# Antibody Fv replacements against an HTH araC/xylS-type protein

The target is an HTH araC/xylS-type domain-containing protein from Actinomycetes, possibly a single domain of it.

Target sequence: MVEAMHDNLGDSFTADDMARTAVFSKYHFIRLFRQTTGVTPGRFLAALRIQEAQRLLLATDLSVAEISQRVGYASVGTFSSRFKLRVGLSPSAYREQACSSGTA

Starting heavy (HC) and light (LC) chains, each numbered sequentially: VH: DVQLVESGGGLVQPGGSRKLSCAASGFTFSEYNMHWVRQAPEMGLEWVAYIFDDGSETYYGDTVKGRFTISRDNPKNTLFLQMTSLRSEDTAMYYCARWEFTFTSIILALAYWGQGTSVTVSS VL: NIMLTQSPSSLAVSAGERVTMSCKSTQSLLLSQINKNFLAWYQQKPGQSPKLLIYWASNRASGVPDRFTGSGSGTDFTLTINSVQPEDLAVYYCHQTVNGRTFGGGTKLEIK

Structure prediction before any mutation:
């Protein structure tokens, strides 16, 4: 679990923020990060946001709007669209499916 | 079921060339970065190369850089390793392996490995 | 590149004993902005392909028994097997992916 990124998911967390804490220039950080993870910092952050959203949808009764803001999206519409693209279901459908299946 | 099956190994003379293949099934191959890792007889593991899911970037270990080329054919679900200027120290079992990253699962490790194909470089 | 040194190179223990093995890195594997160590452990049983045991230094991969525990941060990492079983006979490798994607030399575990 990426604790610092998790603690800051609701903020405008960027490659500049990551580079500032890593003592590398932005360019060197992005290049090293891609070599290490196989993805850009932006795609990695997007994956963290989707994973945290999935967790919150299943573990809490927070609204989709609240979850959207907690994981760092400026609008619920953008969040819902991106979530559906990556997960295959809208946030509310994802939560509803887990409730219907009786997930323990 | 995720399966990775390597082929194309065998005996080759020093200075020769060989192209290894890895046939992938049970997953959407084009969504995953792929790696080659080798293991010389009675030795440890050595990372060889990796390629991005779309083939846009490739990276190589220092011992093979300039001699080996990793590539992929996503429509055919196949990963390749073209080896040239082979040396006796390239004698090894060659594994292909899947790098685990998706938007819903961040592991960042080699979770699925093939059974390997053996390359022997000997005169 | 980052070098990983594993110790001991080999050891032999009786079933049921607790085993600890070390992996030390020449540079920190902790990417502080995401607070994660890019260190994995692999198990390779005789005649088999490597199998992922631990990722992120301490997360067990799917299907890995809870007797396997990864710990440590920065440059010093440990794999512990709390009660060794006969099927744990293997070579154990640590692997870093921060720079240069290097494996440690391995620790061979034998069961007396």
């Amino acid at each position: 679990m990426v604790e610092a990124m998790h603690d800051n998911l609701g903020d405008s967390f960027t490659a500049d923020d990551m580079a500032r804490t890593a003592v590398f220039s932005k360019y060197h950080f992005i290049r090293l990060f891609r070599q290490t993870t196989g993805v850009t910092p932006g795609r990695f952050l997007a994956a963290l946001r989707i994973q945290e959203a999935q967790r919150l949808l299943l573990a809490t009764d927070l609204s989709v709007a609240e979850i959207s803001q907690r994981v760092g999206y400026a609008s619920v519409g953008t969040f819902s669209s991106r979530f559906k693209l990556r997960v295959g279901l809208s946030p509310s459908a994802y939560r509803e499916q887990a409730c219907s299946s009786g997930t323990a | 079921d995720v399966q990775l099956v390597e082929s194309g190994g065998g005996l080759v003379q020093p200075g020769g060339s060989r192209k290894l293949s890895c046939a992938a099934s049970g997953f959407t191959f084009s969504e995953y970065n792929m790696h080659w890792v080798r293991q010389a007889p009675e030795m440890g593991l050595e990372w060889v190369a990796y390629i991005f899911d779309d083939g846009s970037e490739t990276y190589y270990g220092d011992t093979v850089k300039g001699r080996f080329t990793i590539s992929r054919d996503n429509p055919k679900n196949t990963l390749f390793l073209q080896m040239t200027s082979l040396r006796s120290e390239d004698t090894a079992m060659y594994y292909c392996a899947r790098w685990e990253f998706t938007f819903t699962s961040i592991i960042l490790a080699l979770a699925y490995w093939g059974q390997g194909t053996s390359v022997t470089v000997s005169s | 590149n980052i070098m990983l040194t594993q110790s001991p190179s080999s050891l032999a223990v009786s079933a049921g004993e607790r085993v600890t093995m070390s992996c030390k890195s020449t540079q920190s594997l902790l990417l502080s902005q995401i607070n994660k160590n890019f260190l994995a452990w692999y198990q390779q049983k005789p005649g088999q392909s490597p199998k992922l045991l631990i990722y992120w230094a301490s997360n067990r991969a799917s299907g890995v028994p809870d007797r396997f525990t990864g710990s440590g941060s920065g440059t010093d990492f440990t794999l512990t097997i709390n009660s060794v079983q006969p099927e744990d006979l293997a070579v154990y490798y640590c692997h870093q992916t921060v720079n240069g994607r290097t494996f440690g030399g391995g620790t061979k575990l034998e069961i007396k």

All structures and binding effects here are computed predictions, and none has been measured experimentally.

## Trial 1: HC Y50F

The replacement HC Y50F is predicted to leave binding about the same, so the starting sequence remains the working design. HC Tyr50, in CDR-H2, hydrogen-bonds to the backbone of target Arg34 and Gln35. Phenylalanine lacks the hydroxyl and only grazes Gln35. Either those bonds contribute little, or changes elsewhere offset their loss, such as a new salt bridge between HC Asp53 and target Arg43.

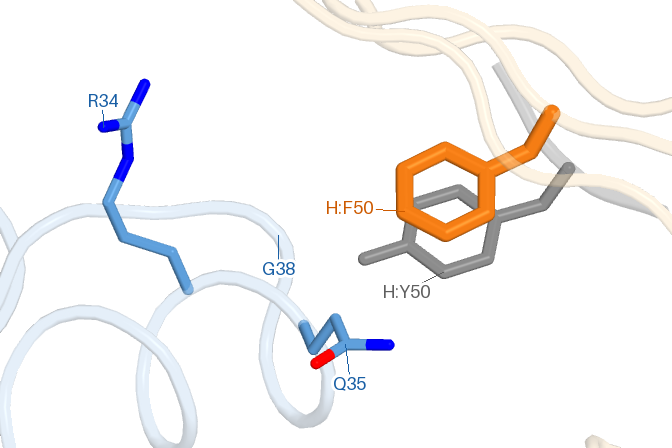
HC Y50F near target Arg34, Gln35 and Gly38, with the old side chain in gray, the new one in orange and target residues in blue. Each close-up shows one of several predicted models, with close polar atoms joined by dashes; only those that persist from model to model count as bonds in the text.

## Trial 2: HC I106L

HC I106L is predicted to weaken binding and is set aside. HC Ile106, in CDR-H3, rests against a mostly hydrophobic helical patch of target Phe44, Ala47, Leu48 and Gln51. Leucine, the same size but branched farther from the backbone, loses Ala47. LC Leu31 and LC Trp56 also lose their contacts with target Phe33 and Phe44, respectively. The patch appears to select for shape as well as hydrophobicity.

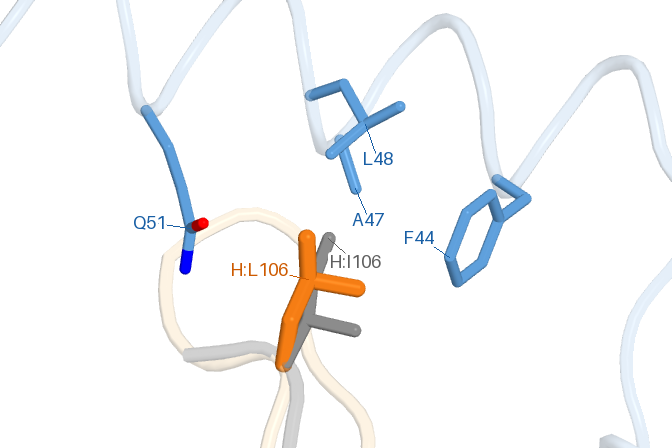
HC I106L beside target Phe44, Ala47, Leu48 and Gln51.

## Trial 3: LC L31I

Predicted binding holds roughly steady with LC L31I, which is not adopted. LC Leu31, in CDR-L1, leans on target Phe33, whereas isoleucine makes no lasting contact with the target. LC Trp56 also separates from target Phe44. Leucine's touch on Phe33 therefore seems to contribute little.

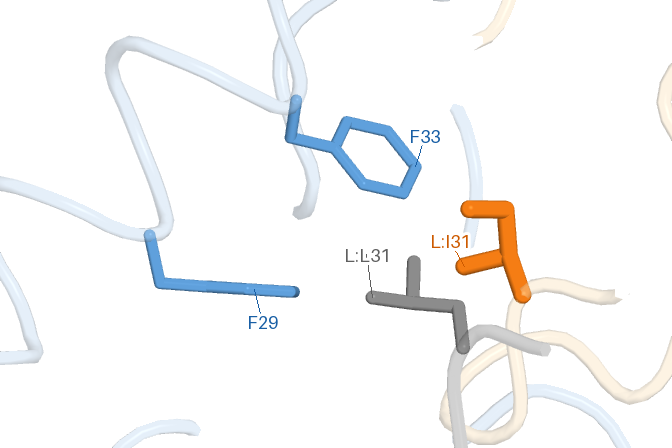
LC L31I with target Phe29 and Phe33.

## Trial 4: HC S105I

With HC S105I, binding is predicted to weaken, and serine stays. Both the old and new side chains at this CDR-H3 position merely brush target Gln51, so the contacts do not explain the result. A bulky, beta-branched residue may suit the loop's conformation less well than a small polar one.

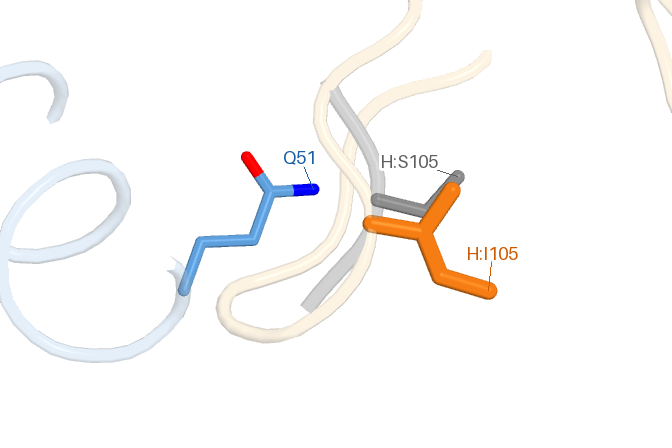
HC S105I next to target Gln51.

## Trial 5: HC L108I

HC L108I is predicted to weaken binding, leaving the working design unchanged. HC Leu108, in CDR-H3, packs against target Thr37, and so does isoleucine. Elsewhere, LC Leu31 loses target Phe33, while HC Asp53 gains target Arg43 and LC Gln33 gains target Met1. These shifts offer no clear cause, but branching next to the backbone may fit this position poorly.

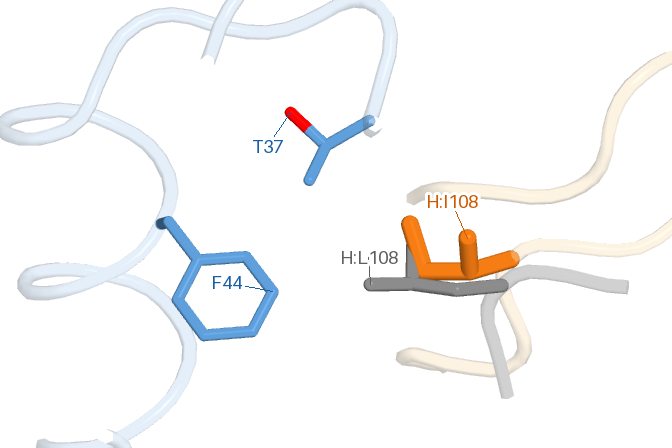
HC L108I with target Thr37 and Phe44.

## Trial 6: HC L108V

The smaller replacement HC L108V is predicted to weaken binding greatly and is discarded. Leucine reaches target Thr37, but with valine the complex cannot be modelled reliably, so its contacts are unknown. Valine shares isoleucine's beta branch and is a carbon smaller, which may add a packing gap to an awkward shape.

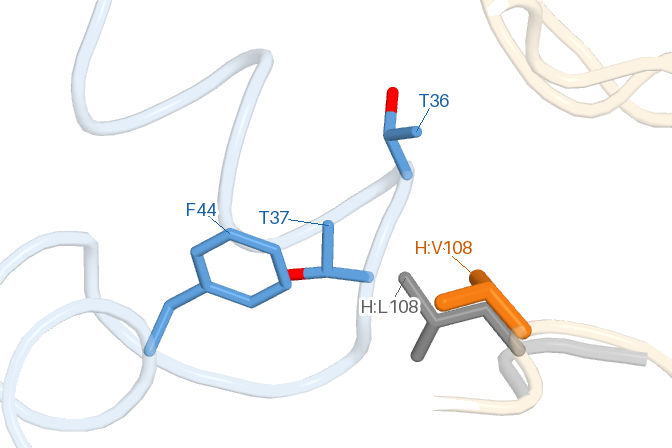
HC L108V laid onto the earlier design's pose, near target Thr36, Thr37 and Phe44.

## Trial 7: HC W99H

HC W99H makes no clear difference to predicted binding, and tryptophan is retained. HC Trp99, at the base of CDR-H3, both packs against target Thr37 and hydrogen-bonds to its backbone. Histidine gives up the packing but keeps the bond. Both rings can offer an NH donor, which suggests that this polar contact matters more than ring size.

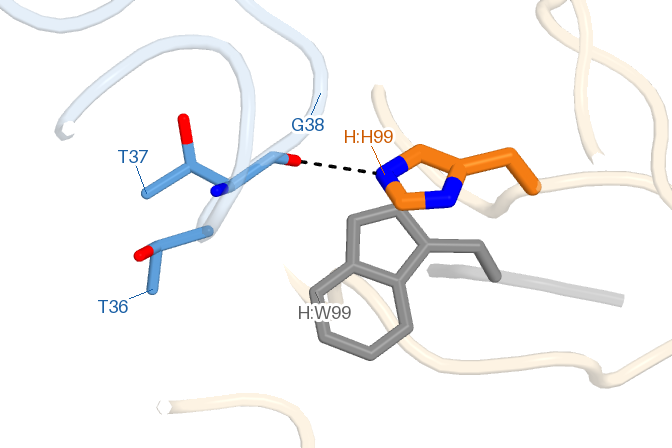
HC W99H beside target Thr36, Thr37 and Gly38.

## Trial 8: LC V98E

A large weakening of binding is predicted for LC V98E, so it is dropped. LC Val98, in CDR-L3, hydrogen-bonds through its backbone to target Thr36. The glutamate variant has no dependable bound arrangement. Although glutamate has the same backbone groups, its charged side chain may be costly to bury so close to the target.

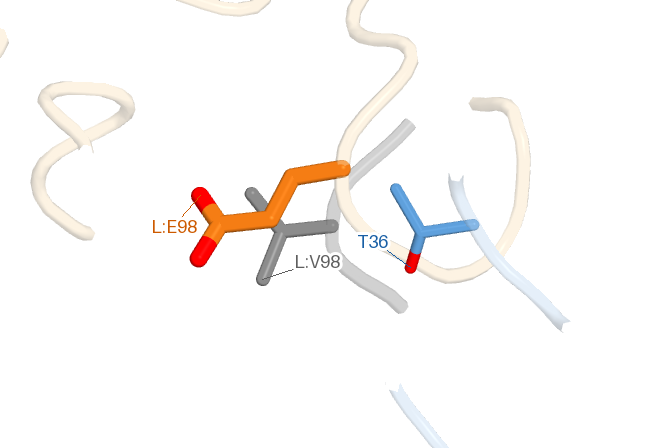
LC V98E near target Thr36.

## Trial 9: HC L108G

HC L108G is predicted to weaken binding and is not kept. Glycine removes the side chain that meets target Thr37, and the placement of the antibody becomes uncertain. Lost packing and a looser loop are plausible causes. The penalty is smaller than with valine, so side-chain volume alone cannot account for this position's preferences.

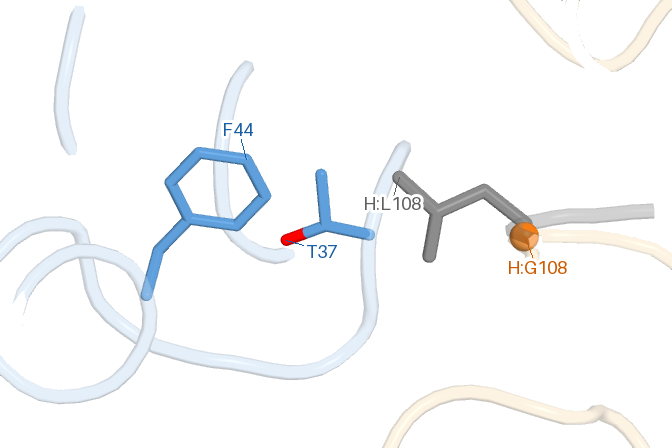
HC L108G with target Thr37 and Phe44.

## Trial 10: HC L108Y

For HC L108Y, the prediction is much weaker binding, and leucine remains. No trustworthy model of the complex emerges to compare with leucine's contact on target Thr37. A long, rigid aromatic side chain may simply be too large for the space that leucine fills.

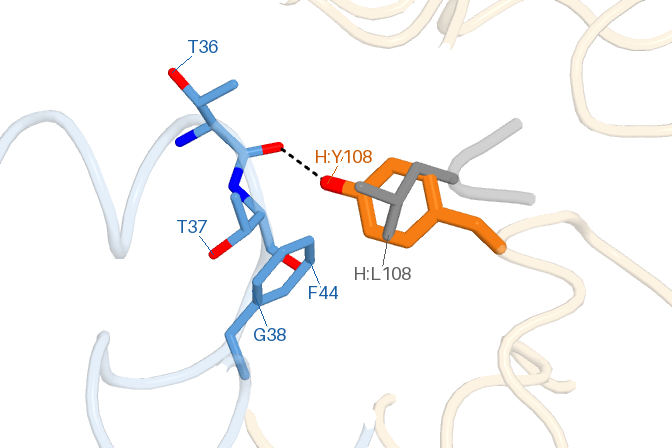
HC L108Y near target Thr36, Thr37, Gly38 and Phe44.

## Trial 11: LC N35Q

LC N35Q is predicted to have little effect on binding and is not carried forward. LC Asn35, in CDR-L1, only skims target Ala4, and the longer glutamine finds no regular partner. LC Leu31 and LC Gln33 also lose their respective contacts with target Phe33 and Phe29. This looks like a peripheral position where either amide will serve.

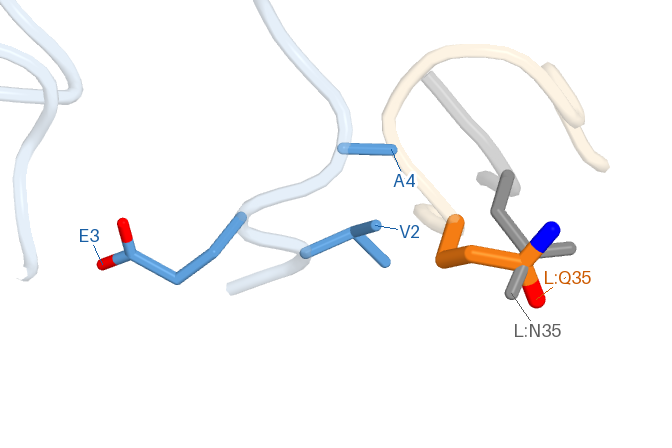
LC N35Q near target Val2, Glu3 and Ala4.

## Trial 12: HC I107F

Binding is predicted to weaken sharply with HC I107F, and the working design keeps isoleucine. HC Ile107 has no persistent target contact, yet phenylalanine here leaves the binding mode unresolved. Direct contacts cannot explain this. The residue lies between HC Ile106 and HC Leu108, so it may support the CDR-H3 shape that presents both to the target.

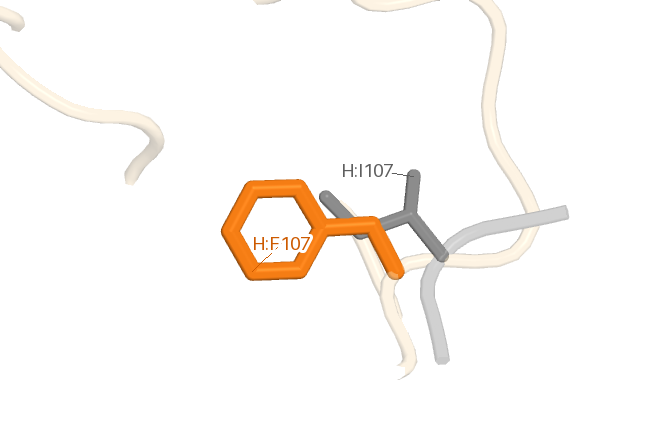
HC I107F, with no target residue close enough to be drawn.

## Trial 13: LC I34V

LC I34V leaves predicted binding essentially unchanged, so isoleucine stays. LC Ile34, in CDR-L1, touches target Met5 and Phe44. The shorter valine keeps Phe44 and exchanges Met5 for Phe33. Trading one hydrophobic neighbor for another appears to be an even swap.

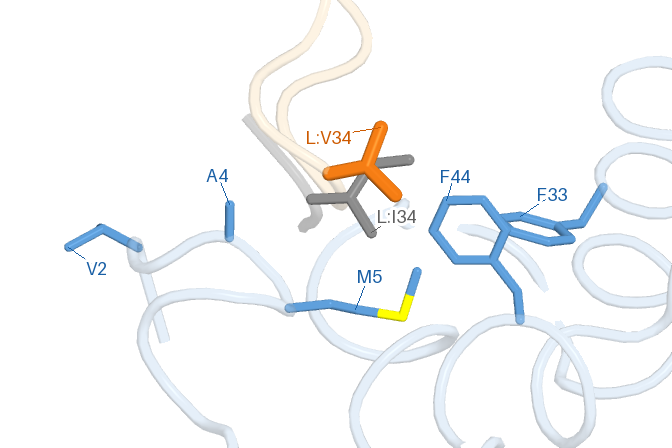
LC I34V with target Met5, Phe33 and Phe44.

## Trial 14: HC W99L

HC W99L is predicted to weaken binding and is set aside. Leucine loses tryptophan's packing and hydrogen bond at target Thr37, making only glancing contact with Thr37 and Gly38. LC Phe38 also loses target Thr36, and LC Arg101 its bond to the target Gln35 backbone, though HC residues gain contacts with target Gln35 and Arg43. Since histidine is tolerated, the likely missing feature is a ring that can donate a hydrogen bond.

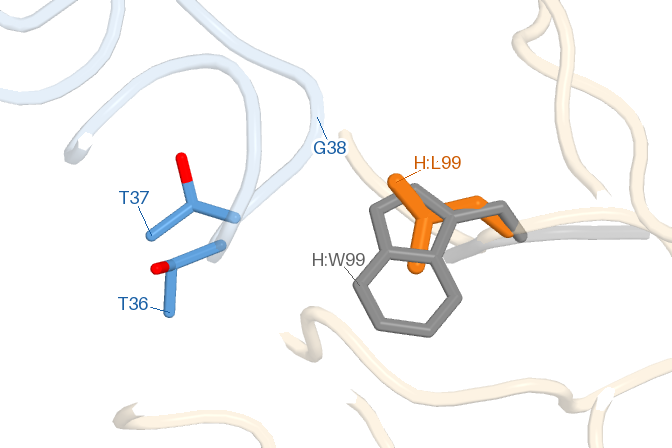
HC W99L beside target Thr36, Thr37 and Gly38.

## Trial 15: HC T104D

The replacement HC T104D is predicted to weaken binding severely and goes no further. HC Thr104, in CDR-H3, sits against target Gln54 and Val87. With aspartate, the antibody's position on the target is unclear. Putting a carboxylate against Val87 probably carries a desolvation cost, which the nearby target Arg86 does not appear to repay.

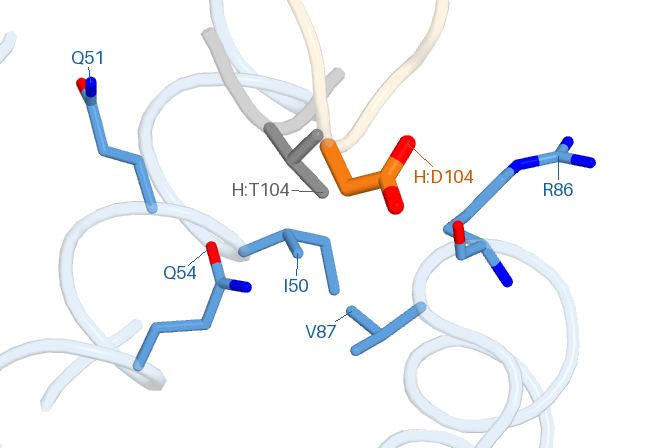
HC T104D near target Gln51, Gln54, Arg86 and Val87.

## Trial 16: HC L108P

HC L108P is predicted to weaken binding substantially, so leucine is again retained. The modelled complex is too uncertain to show what replaces the contact with target Thr37. Proline removes a backbone NH and restricts the chain, possibly distorting CDR-H3. Together, the replacements here suggest a need for leucine's particular size and branching on an ordinary backbone.

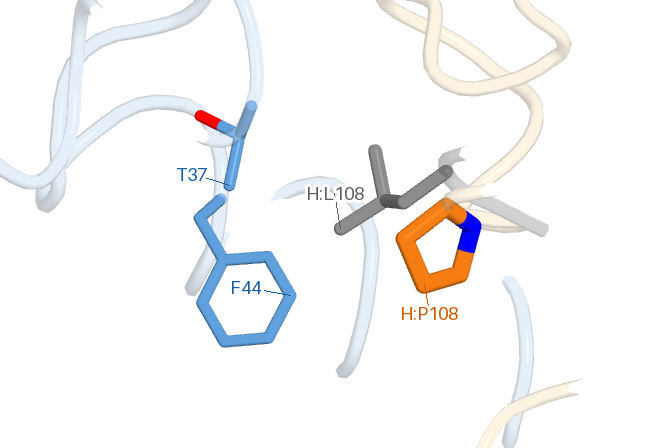
HC L108P with target Thr37 and Phe44.

## Trial 17: LC L31F

LC L31F is predicted to strengthen binding and becomes the working design. Where leucine meets only target Phe33, phenylalanine also covers Thr36 and Thr37. LC Gln33 and LC Ile34 now reach target Phe33 too, and HC Asp53 pairs with target Arg43, while LC Trp56 loses target Phe44. The broad ring seems to fill a surface that leucine only partly reaches and isoleucine misses.

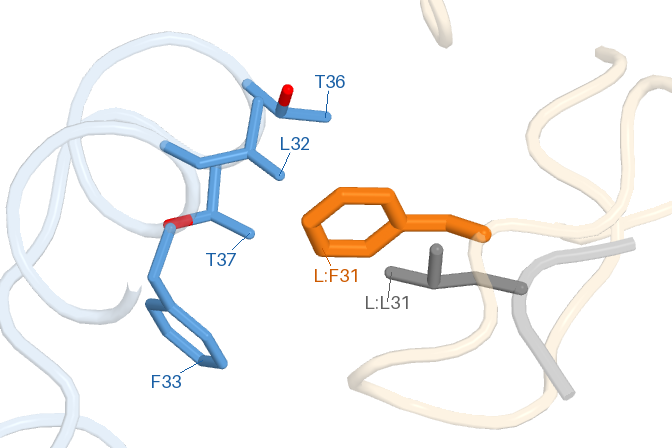
LC L31F with target Leu32, Phe33, Thr36 and Thr37, showing the old binder laid onto the new pose.

## Trial 18: HC Y59N

Added to LC L31F, HC Y59N is predicted to strengthen binding further and joins the working design. HC Tyr59, in CDR-H2, lies against target Gln35, whereas asparagine has no stable target contact.

The gains appear in its neighbors. HC Asp53 switches its salt bridge from target Arg43 to Arg34, HC Asp54 also pairs with Arg34, and HC Glu57 hydrogen-bonds to target Gln35. Meanwhile, HC Tyr50 loses its bond to the target Gln35 backbone, and HC Phe52 loses target Gly38. Removing the bulky ring may let this acidic loop settle more favorably around Arg34.

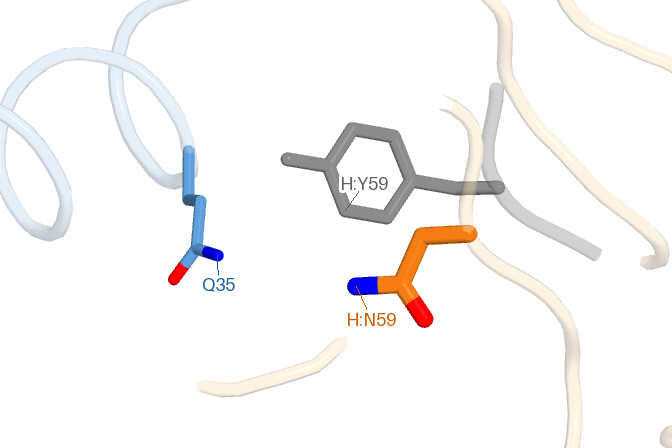
HC Y59N near target Gln35.

## The final design

The best design overall carries LC L31F and HC Y59N. Its interface is modelled with confidence, and it is predicted to bind much more strongly than the starting antibody.

Final sequences: VH: DVQLVESGGGLVQPGGSRKLSCAASGFTFSEYNMHWVRQAPEMGLEWVAYIFDDGSETNYGDTVKGRFTISRDNPKNTLFLQMTSLRSEDTAMYYCARWEFTFTSIILALAYWGQGTSVTVSS VL: NIMLTQSPSSLAVSAGERVTMSCKSTQSLLFSQINKNFLAWYQQKPGQSPKLLIYWASNRASGVPDRFTGSGSGTDFTLTINSVQPEDLAVYYCHQTVNGRTFGGGTKLEIK

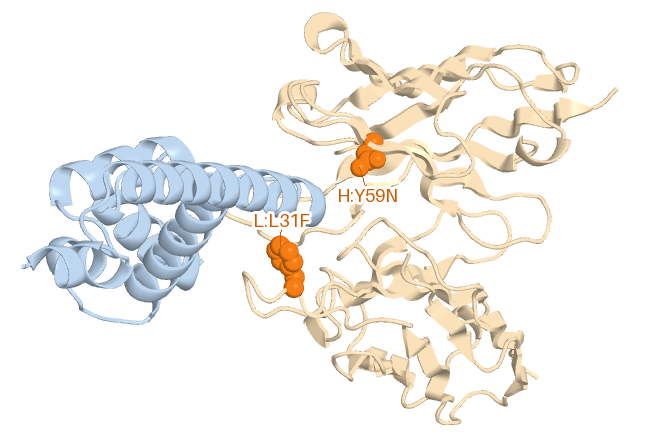
The whole final complex, with the target in pale blue, the binder in pale orange and the side chains that differ from the start as orange spheres.

## What this target wants from a binder

The predictions favor a closely fitted, hydrophobic CDR-H3. HC Ile106 covers target Phe44, Ala47, Leu48 and Gln51, HC Leu108 meets Thr37, and the uncharged HC Thr104 rests on Val87. HC Phe101 and HC Phe103 add aromatic packing around target Val39, Arg43, Ala46, Ala47 and Arg86, although neither is varied here.

Around target residues 35 to 38, the models favor hydrogen bonds to the backbone. A ring donor at HC 99, tryptophan or histidine, serves target Thr37, while HC Asn33 bonds to Gly38 and LC Arg101 to Gln35. LC Val98 bonds to target Thr36 through its own backbone.

On either side, the predictions favor an aromatic ring at LC 31 across target Phe33, Thr36 and Thr37, and the smaller asparagine at HC 59, with acidic HC Asp53 and HC Asp54 facing target Arg34. HC 50, LC 34 and LC 35 tolerate the conservative replacements tried.

The predictions argue against negative charge at HC 104 or LC 98, leucine at HC 99, and extra bulk at HC 105 or HC 107, even though those last two hardly meet the target. At HC 106 and HC 108, even exchanging leucine and isoleucine is predicted to weaken binding, so the original shapes are best kept.